Client: The target is the type III secretion chaperone SycN from Pseudomonas: MDWVELAVAQFCQDLRVSVPAPLARVVQLDFEDSGTLQLERHGEQLSLWLACDLAWHQAYRGTLRALRLCHARAAGSLPLRCAWSGESRLLLCITLEARQVGMPTLHQALQALRSARSEVLAA

The starting antibody Fv, numbered sequentially along each chain, is: VH: EVQLVQSGAEVKKPGSSVKVSCKASGGDFKESNFSWVRQAPGQGLEWMGGITIFFDATNYAQKFQGRVTITADESTSTAYMELSSLRSEDTAVYYCARSSLLSSLLESWGQGTLVTVSS VL: NFMLTQPHSVSESPGKTVTISCTRSSGSIGRMSAYWYQQRPGSAPTTVIYRGGKQPSGVPDRFSGSIDSSSNSASLTISGLKTEDEADYYCQSSEDFSNIRVFGGGTKLTVL

Here is the predicted structure of the unmutated complex.
């Protein structure tokens, strides 16, 4: 088990969820208030993903808010990215390099994604 | 709404392989997760594995690790499940089921494919 | 690894309420990790409850789901039973981080 897997396992334990063995390349968590979080391991990177399901009347304002959040956070320690999906969904992503991955940074990334999602849905 | 249509019933000999297809229409295929679930005659549902198309990532139940291969073809919007080294206890109806990316709801189910393994 | 235990069968009269239990053997049954499927004879399963208690579009509101953390179990409750509710019902739970799904053994509901 490498140290990225260990950090993800500690993160899961903090969230009081079962720790799978072996850890899948894509891991999923369902939250009551924040939707579904997916953690994707790709090479030396770990990405955290959340979706915003926007009603048609929210699409313009929500997308503008997401673009502003991504711009404001582009130079930060946990850069936020967004993408429009083909099913009328806005995807939010934070990617960590392996050297950044730890239980505290995973919680910081989750909180940043949850906060951004809340702002987009409230726009 | 996404509709799933599976390939037709198959009769196979022990030791051979079967590849079942699941063609999706509607939705965005790239943003789909597919699960494969089987049901032996008179028995319950058994999850075999799945694929997240967006990430090109597969996950298999330990029981089937090494015998099952799940793939997809984006150009035809079709997911596949191949089960090798067939035995008589692999006789079952095989279902595909789909959820959206970043979702765990199996919102669409295929009609099922009967695979009969007999000597 | 964990198992989900359901009663083999339950029966109840039309108009009444039935509850089907699903107990997880190890690890916590998470509030959002319980799912329920209905399967009529000769048909594919359909989802009737997801994420512990949510209903997919088109599912009657007389179907409800709940979680009891103290008994580590989920329950499917069907009120106002109709004869068309006669089916097999499966619970399903997953390890949130593995995407591995585990089904219960199923419960045959008879509406007398």
């Amino acid at each position: 088990m490498d140290w990225v897997e260990l950090a993800v396992a500690q993160f899961c334990q903090d969230l009081r969820v079962s720790v799978p063995a072996p850890l899948a390349r894509v891991v999923q968590l369902d939250f009551e208030d924040s939707g579904t979080l997916q953690l994707e391991r790709h090479g030396e990177q770990l990405s955290l993903w959340l979706a915003c399901d926007l009603a048609w009347h929210q699409a313009y304002r929500g997308t503008l808010r997401a673009l502003r959040l991504c711009h404001a956070r582009a130079a930060g320690s946990l850069p936020l990215r967004c993408a429009w999906s083909g099913e009328s969904r806005l995807l939010l992503c934070i990617t960590l390099e392996a050297r950044q991955v730890g239980m505290p940074t995973l919680h910081q990334a989750l909180q940043a994604l949850r906060s951004a999602r809340s702002e987009v849905l409230a726009a | 709404e996404v509709q799933l249509v599976q390939s037709g019933a198959e009769v196979k000999k022990p030791g051979s392989s079967v590849k079942v297809s699941c063609k999706a229409s509607g939705g965005d295929f790239k943003e789909s997760n597919f699960s494969w679930v089987r049901q032996a005659p008179g028995q319950g549902l058994e999850w075999m594995g799945g694929i997240t198309i967006f990430f090109d990532a597969t996950n298999y139940a330990q029981k089937f690790q090494g015998r099952v291969t799940i793939t997809a073809d984006e150009s035809t919007s079709t997911a596949y499940m191949e089960l090798s080294s067939l035995r008589s206890e692999d006789t079952a109806v095989y279902y595909c089921a789909r959820s959206s990316l970043l979702s765990s709801l199996l919102e669409s189910w295929g009609q099922g494919t009967l695979v009969t393994v007999s000597s | 690894n964990f198992m989900l235990t359901q009663p083999h069968s339950v029966s109840e009269s039309p108009g009444k309420t039935v509850t089907i239990s699903c107990t997880r053997s190890s690890g916590s049954i998470g509030r959002m990790s319980a799912y329920w499927y209905q399967q009529r004879p000769g048909s594919a399963p359909t989802t009737v409850i997801y994420r512990g208690g949510k209903q997919p579009s088109g599912v009657p509101d007389r179907f409800s789901g709940s979680i009891d953390s103290s008994s580590n179990s989920a329950s499917l409750t069907i009120s106002g039973l109709k004869t068309e509710d006669e089916a097999d019902y499966y619970c399903q739970s997953s390890e949130d981080f593995s995407n591995i799904r585990v089904f219960g053994g199923g419960t045959k509901l008879t509406v007398l």

Consultant: All structures and binding effects here are model predictions, not experimental findings.

Client: Does VL F97S reduce the binder's affinity for the target?

Consultant: No, predicted affinity increases. In CDR-L3, Phe97 lies against target Cys12, Val17, Pro20, Val27 and Leu29. Serine gives up that hydrophobic patch for a hydrogen bond to the backbone of target Ser18, and VL Asp96 loses contact with target Val17. A small polar residue may let the loop sit more comfortably. This variant becomes the parent sequence.

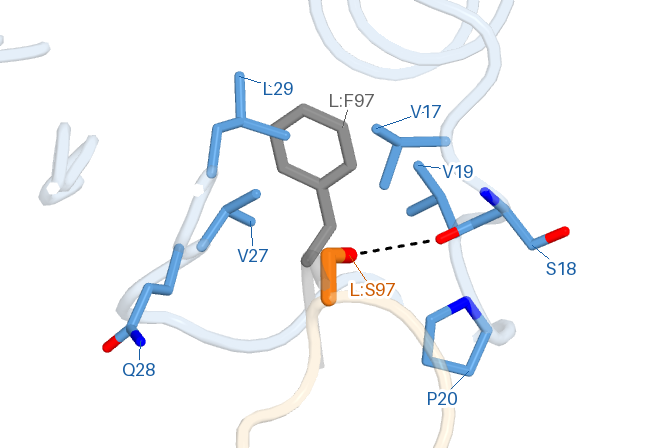
VL F97S near target Val17, Ser18 and Pro20, with the old side chain gray, the new one orange and target residues blue. In every panel, a dashed line is a polar contact in that particular model; only those that persist from model to model count as bonds in the text.

Client: How would you classify the effect of VH L102P on binding?

Consultant: As a large predicted decrease. Leu102 in CDR-H3 rests against target Gln38, Trp49 and Ala51, while the proline variant cannot be placed reliably. Proline probably both removes that packing and distorts the loop. Leucine stays.

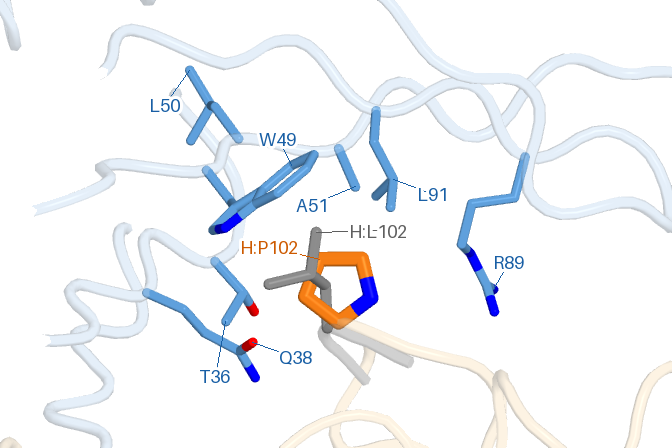
VH L102P with target Gln38, Trp49 and Ala51.

Client: For VL R31I+S97M, which way does binding move, if at all?

Consultant: Sharply downward in the prediction. In the parent sequence, Arg31 of CDR-L1 forms a salt bridge with target Glu32, and VL Ser97 bonds to target Ser18. The variant has no dependable binding arrangement. Losing either polar link could be responsible, and neither replacement is kept.

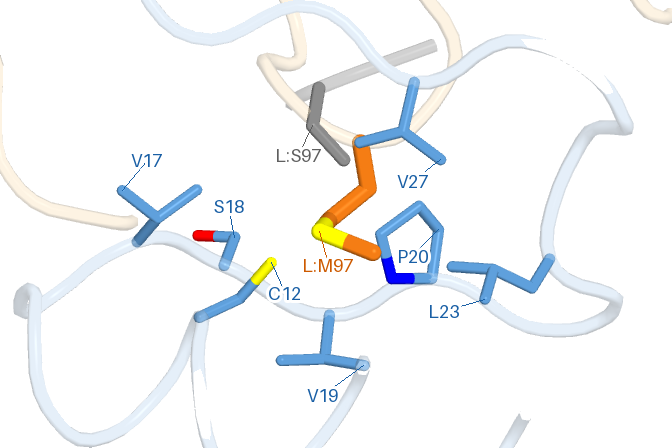
VL S97M with target Val17, Ser18 and Pro20.

Client: Does VH F55M+R98Y bind less well than the parent sequence?

Consultant: Yes, it is predicted to bind far less well. Phe55 in CDR-H2 contacts target Val26, Gln38, Glu40 and Trp49, while Arg98 in CDR-H3 pairs with the negative charge of target Glu87. With both replaced, the position of the Fv becomes uncertain. This trial cannot divide the blame, and both replacements are dropped.

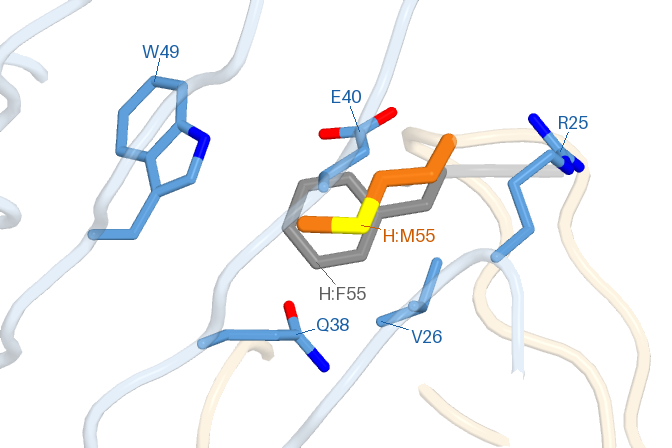
VH F55M with target Val26, Gln38, Glu40 and Trp49.

Client: Is binding preserved with VH S103E?

Consultant: Yes, predicted binding is essentially preserved. Ser103 in CDR-H3 only grazes target Arg89, so there seems little to lose. Glutamate sits near the like charge of target Asp53, while VL Asp96 regains contact with target Val17. With no net benefit, the parent sequence stands.

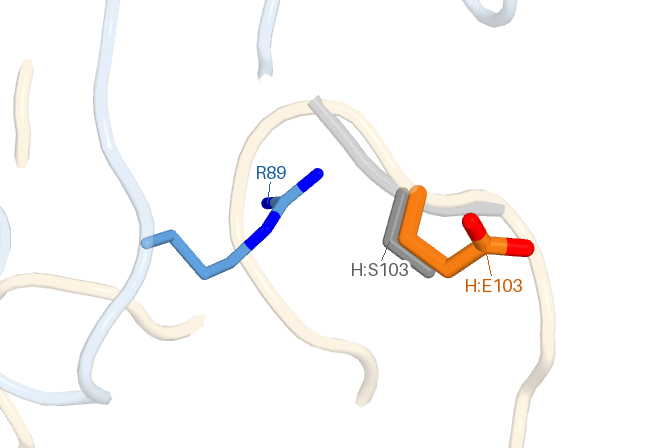
VH S103E with target Arg89.

Client: Does VH E31F lower affinity?

Consultant: No, modelled affinity rises. Glu31 in CDR-H1 hydrogen-bonds to target Ser85 but lies close to target Glu87, another acid. Phenylalanine gives up that bond, removes the repulsion and packs against target Ser85 and Leu91, plausibly a better match for this partly hydrophobic spot. VL Asp96 also touches target Val17 again. The replacement joins the parent sequence.

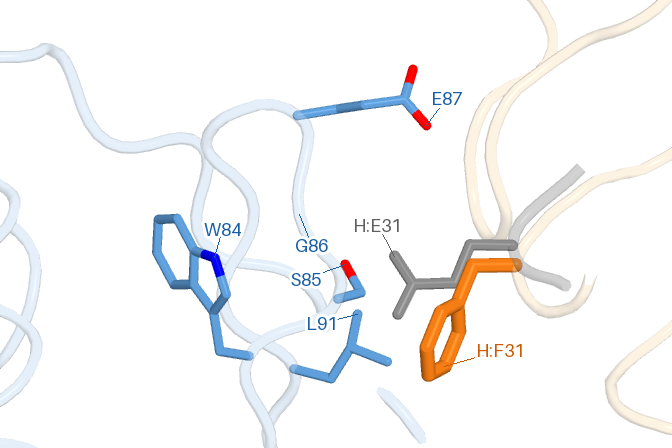
VH E31F with target Ser85, Glu87 and Leu91.

Client: Is binding increased, decreased or unchanged by VL M32R?

Consultant: Decreased, according to the prediction. Met32 in CDR-L1 leans on target Glu32. Arginine lies against target Asp30 instead, and the contact between VL Asp96 and target Val17 disappears. A positive charge looks attractive beside these acids, but no salt bridge appears, so it may shed water without compensation. The replacement is set aside.

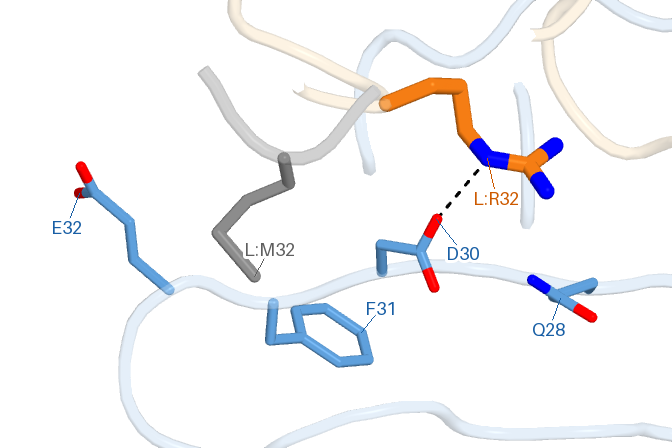
VL M32R with target Asp30, Phe31 and Glu32.

Client: What is the direction of any change with VH F54Y?

Consultant: No change in binding is predicted. Either ring at this CDR-H2 position meets target Trp49, and the added hydroxyl finds no evident partner. The parent sequence keeps phenylalanine.

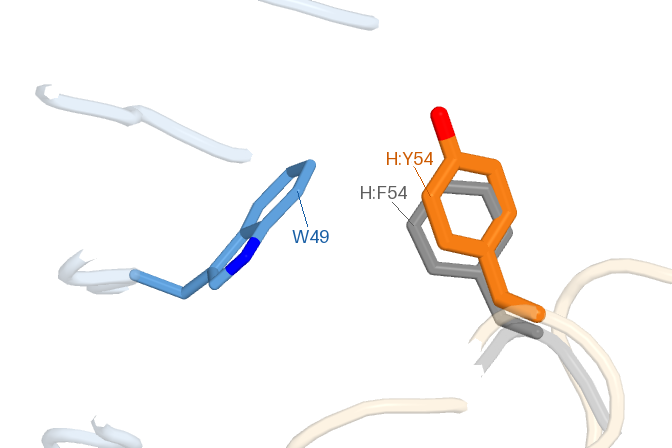
VH F54Y with target Trp49.

Client: Does the VH F55I variant bind less well than the parent sequence?

Consultant: Yes, computed binding is much poorer. VH Phe55 spans target Val26, Glu40 and Trp49, and its backbone hydrogen-bonds to target Arg25. With isoleucine, no convincing complex emerges. Since this replacement comes alone, it suggests that hydrophobicity is not enough and the site needs the reach or flat face of a ring. Phenylalanine remains.

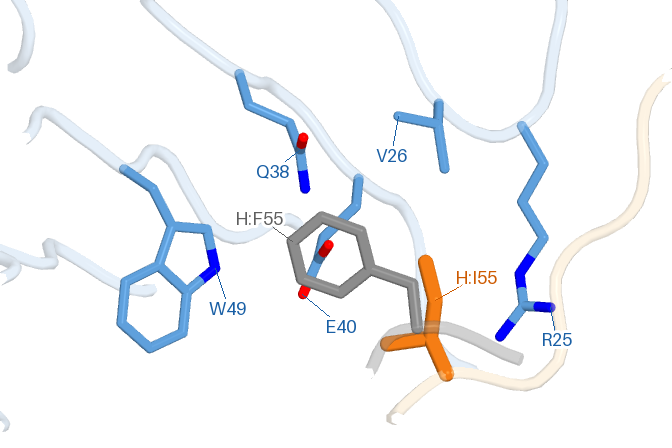
VH F55I with target Arg25, Val26, Glu40 and Trp49.

Client: Does binding hold up with VH S100E?

Consultant: Yes, it is expected to stay about level. Ser100 in CDR-H3 hydrogen-bonds to target Glu87. Glutamate trades this for a salt bridge with target Arg89, but also approaches the negative charges of target Asp53 and Glu87. Elsewhere, VL Arg51 gains a hydrogen bond to the backbone of target Phe31, and VH Glu107 is no longer close to target Glu87. Gains and costs appear to cancel, and serine stays.

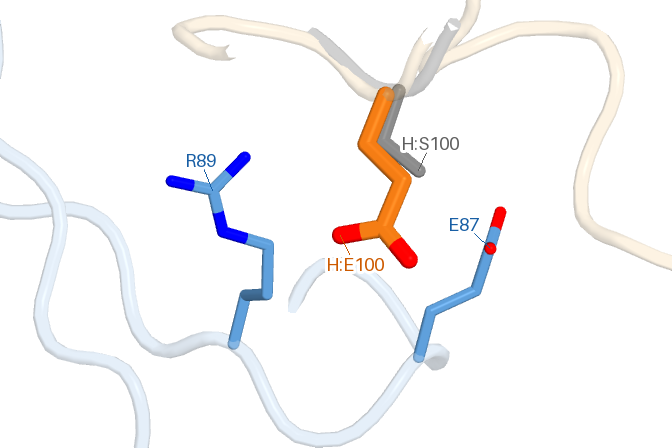
VH S100E with target Glu87 and Arg89.

Client: Does VH F31G reduce affinity for the target?

Consultant: Yes, predicted affinity falls steeply. Glycine loses the ring's packing against target Ser85 and Leu91 and merely brushes target Glu87. A new contact between VH Leu102 and target Thr36 does not make up for it. Glycine is also uncharged, so phenylalanine's advantage probably involves filling space as well as avoiding repulsion. VH Phe31 is retained.

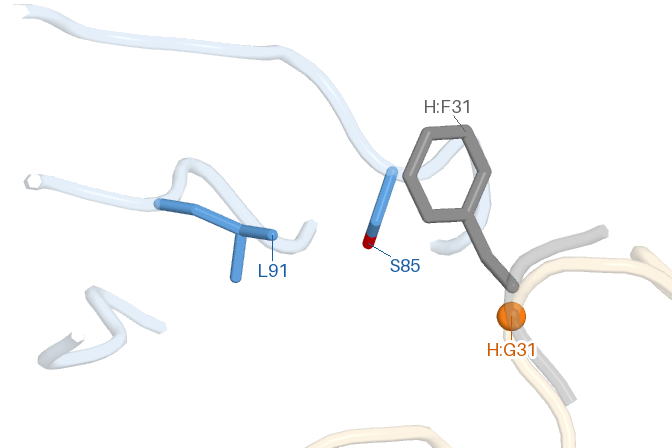
VH F31G with target Ser85 and Leu91.

Client: How would you classify binding after VH D28Y?

Consultant: As essentially unchanged in the model. Asp28 in CDR-H1 now hardly reaches target Ser85 and Glu87. Tyrosine settles against target Ser85 and Gly86, and VH Phe55 picks up target Gln38. The contacts do not explain why this extra packing brings no gain. The parent sequence is unaltered.

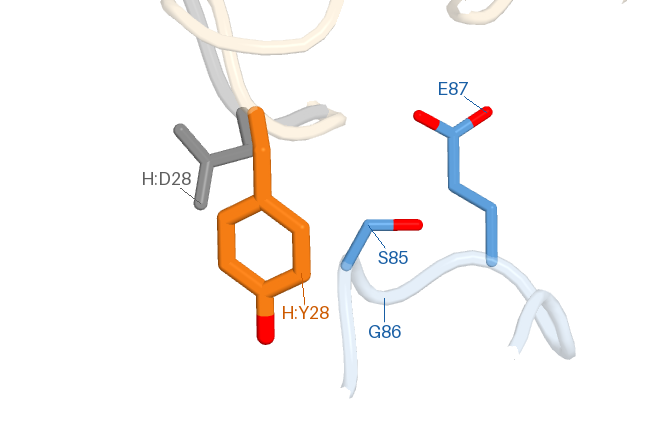
VH D28Y with target Ser85, Gly86 and Glu87.

Client: For VH L101F, in which direction does binding shift, if any?

Consultant: Upward: predicted binding improves. Leu101 in CDR-H3 holds target Arg89 through a backbone hydrogen bond. Phenylalanine keeps it and adds packing against target Trp49 and Leu91, apparently reaching hydrophobic surface that leucine misses. Hydrogen bonds also appear from VH Ser104 to target Gln28 and from VL Arg51 to the backbone of target Phe31. The replacement is carried forward.

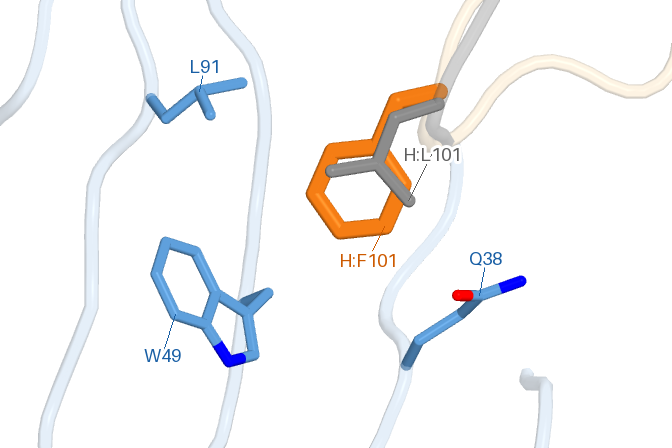
VH L101F with target Gln38, Trp49 and Leu91.

Client: Does VH D28N + VL M32I bind less well than the parent sequence?

Consultant: No, it is predicted to bind better. Where aspartate makes only glancing contact, VH Asn28 hydrogen-bonds to the backbone of target Ser85, and its own backbone bonds to target Glu87. VL Ile32 covers target Asp30, Phe31 and Glu32, just as methionine does in the current parent sequence, while VL Arg51 loses its packing against target Gly35. The new bonds may help, but neither replacement is tried alone, so neither can take the credit. Both are kept.

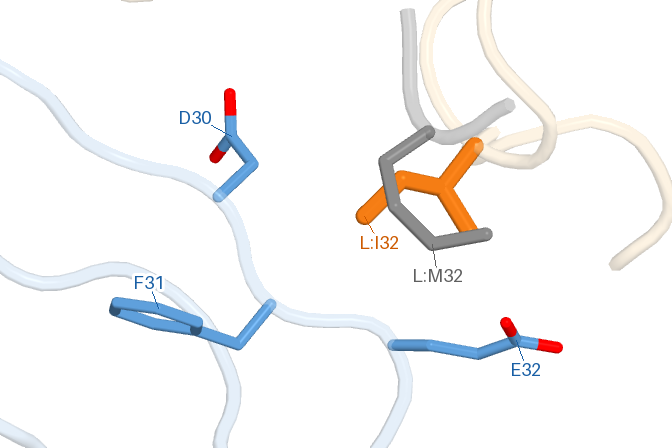
VL M32I with target Asp30, Phe31 and Glu32.

Client: Which design ranks highest overall?

Consultant: The one combining VH D28N+E31F+L101F with VL M32I+F97S, which is predicted to bind far better than the start: VH: EVQLVQSGAEVKKPGSSVKVSCKASGGNFKFSNFSWVRQAPGQGLEWMGGITIFFDATNYAQKFQGRVTITADESTSTAYMELSSLRSEDTAVYYCARSSFLSSLLESWGQGTLVTVSS VL: NFMLTQPHSVSESPGKTVTISCTRSSGSIGRISAYWYQQRPGSAPTTVIYRGGKQPSGVPDRFSGSIDSSSNSASLTISGLKTEDEADYYCQSSEDSSNIRVFGGGTKLTVL

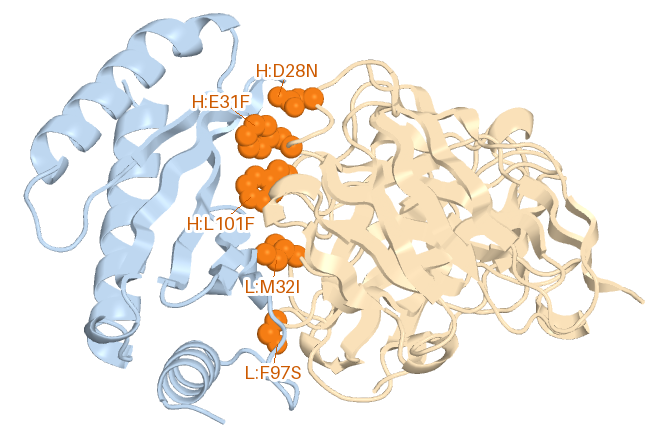
The whole final complex, with the target pale blue, the binder pale orange and side chains that differ from the start as orange spheres.

Client: What does this target want from a binder?

Consultant: The predictions favor a hydrophobic core around target Trp49 and Leu91, with phenylalanine at VH 31, 55 and 101 and leucine at VH 102. VH 54 accepts phenylalanine or tyrosine.

Around that core, the favored design has matched polar partners: VH Arg98 for target Glu87, VL Arg31 for target Glu32, and VH Asn28 for the backbone of target Ser85, though each is supported only by a double replacement. VL 97 prefers a small hydrogen-bonding serine to phenylalanine, and VL 32 seems to suit a nonpolar side chain despite the nearby acids.

The predictions argue against proline at VH 102, losing the ring at VH 31 or 55, and arginine at VL 32. Glutamate at VH 100 or 103 gains nothing, probably because target Arg89 has acidic neighbors that oppose it.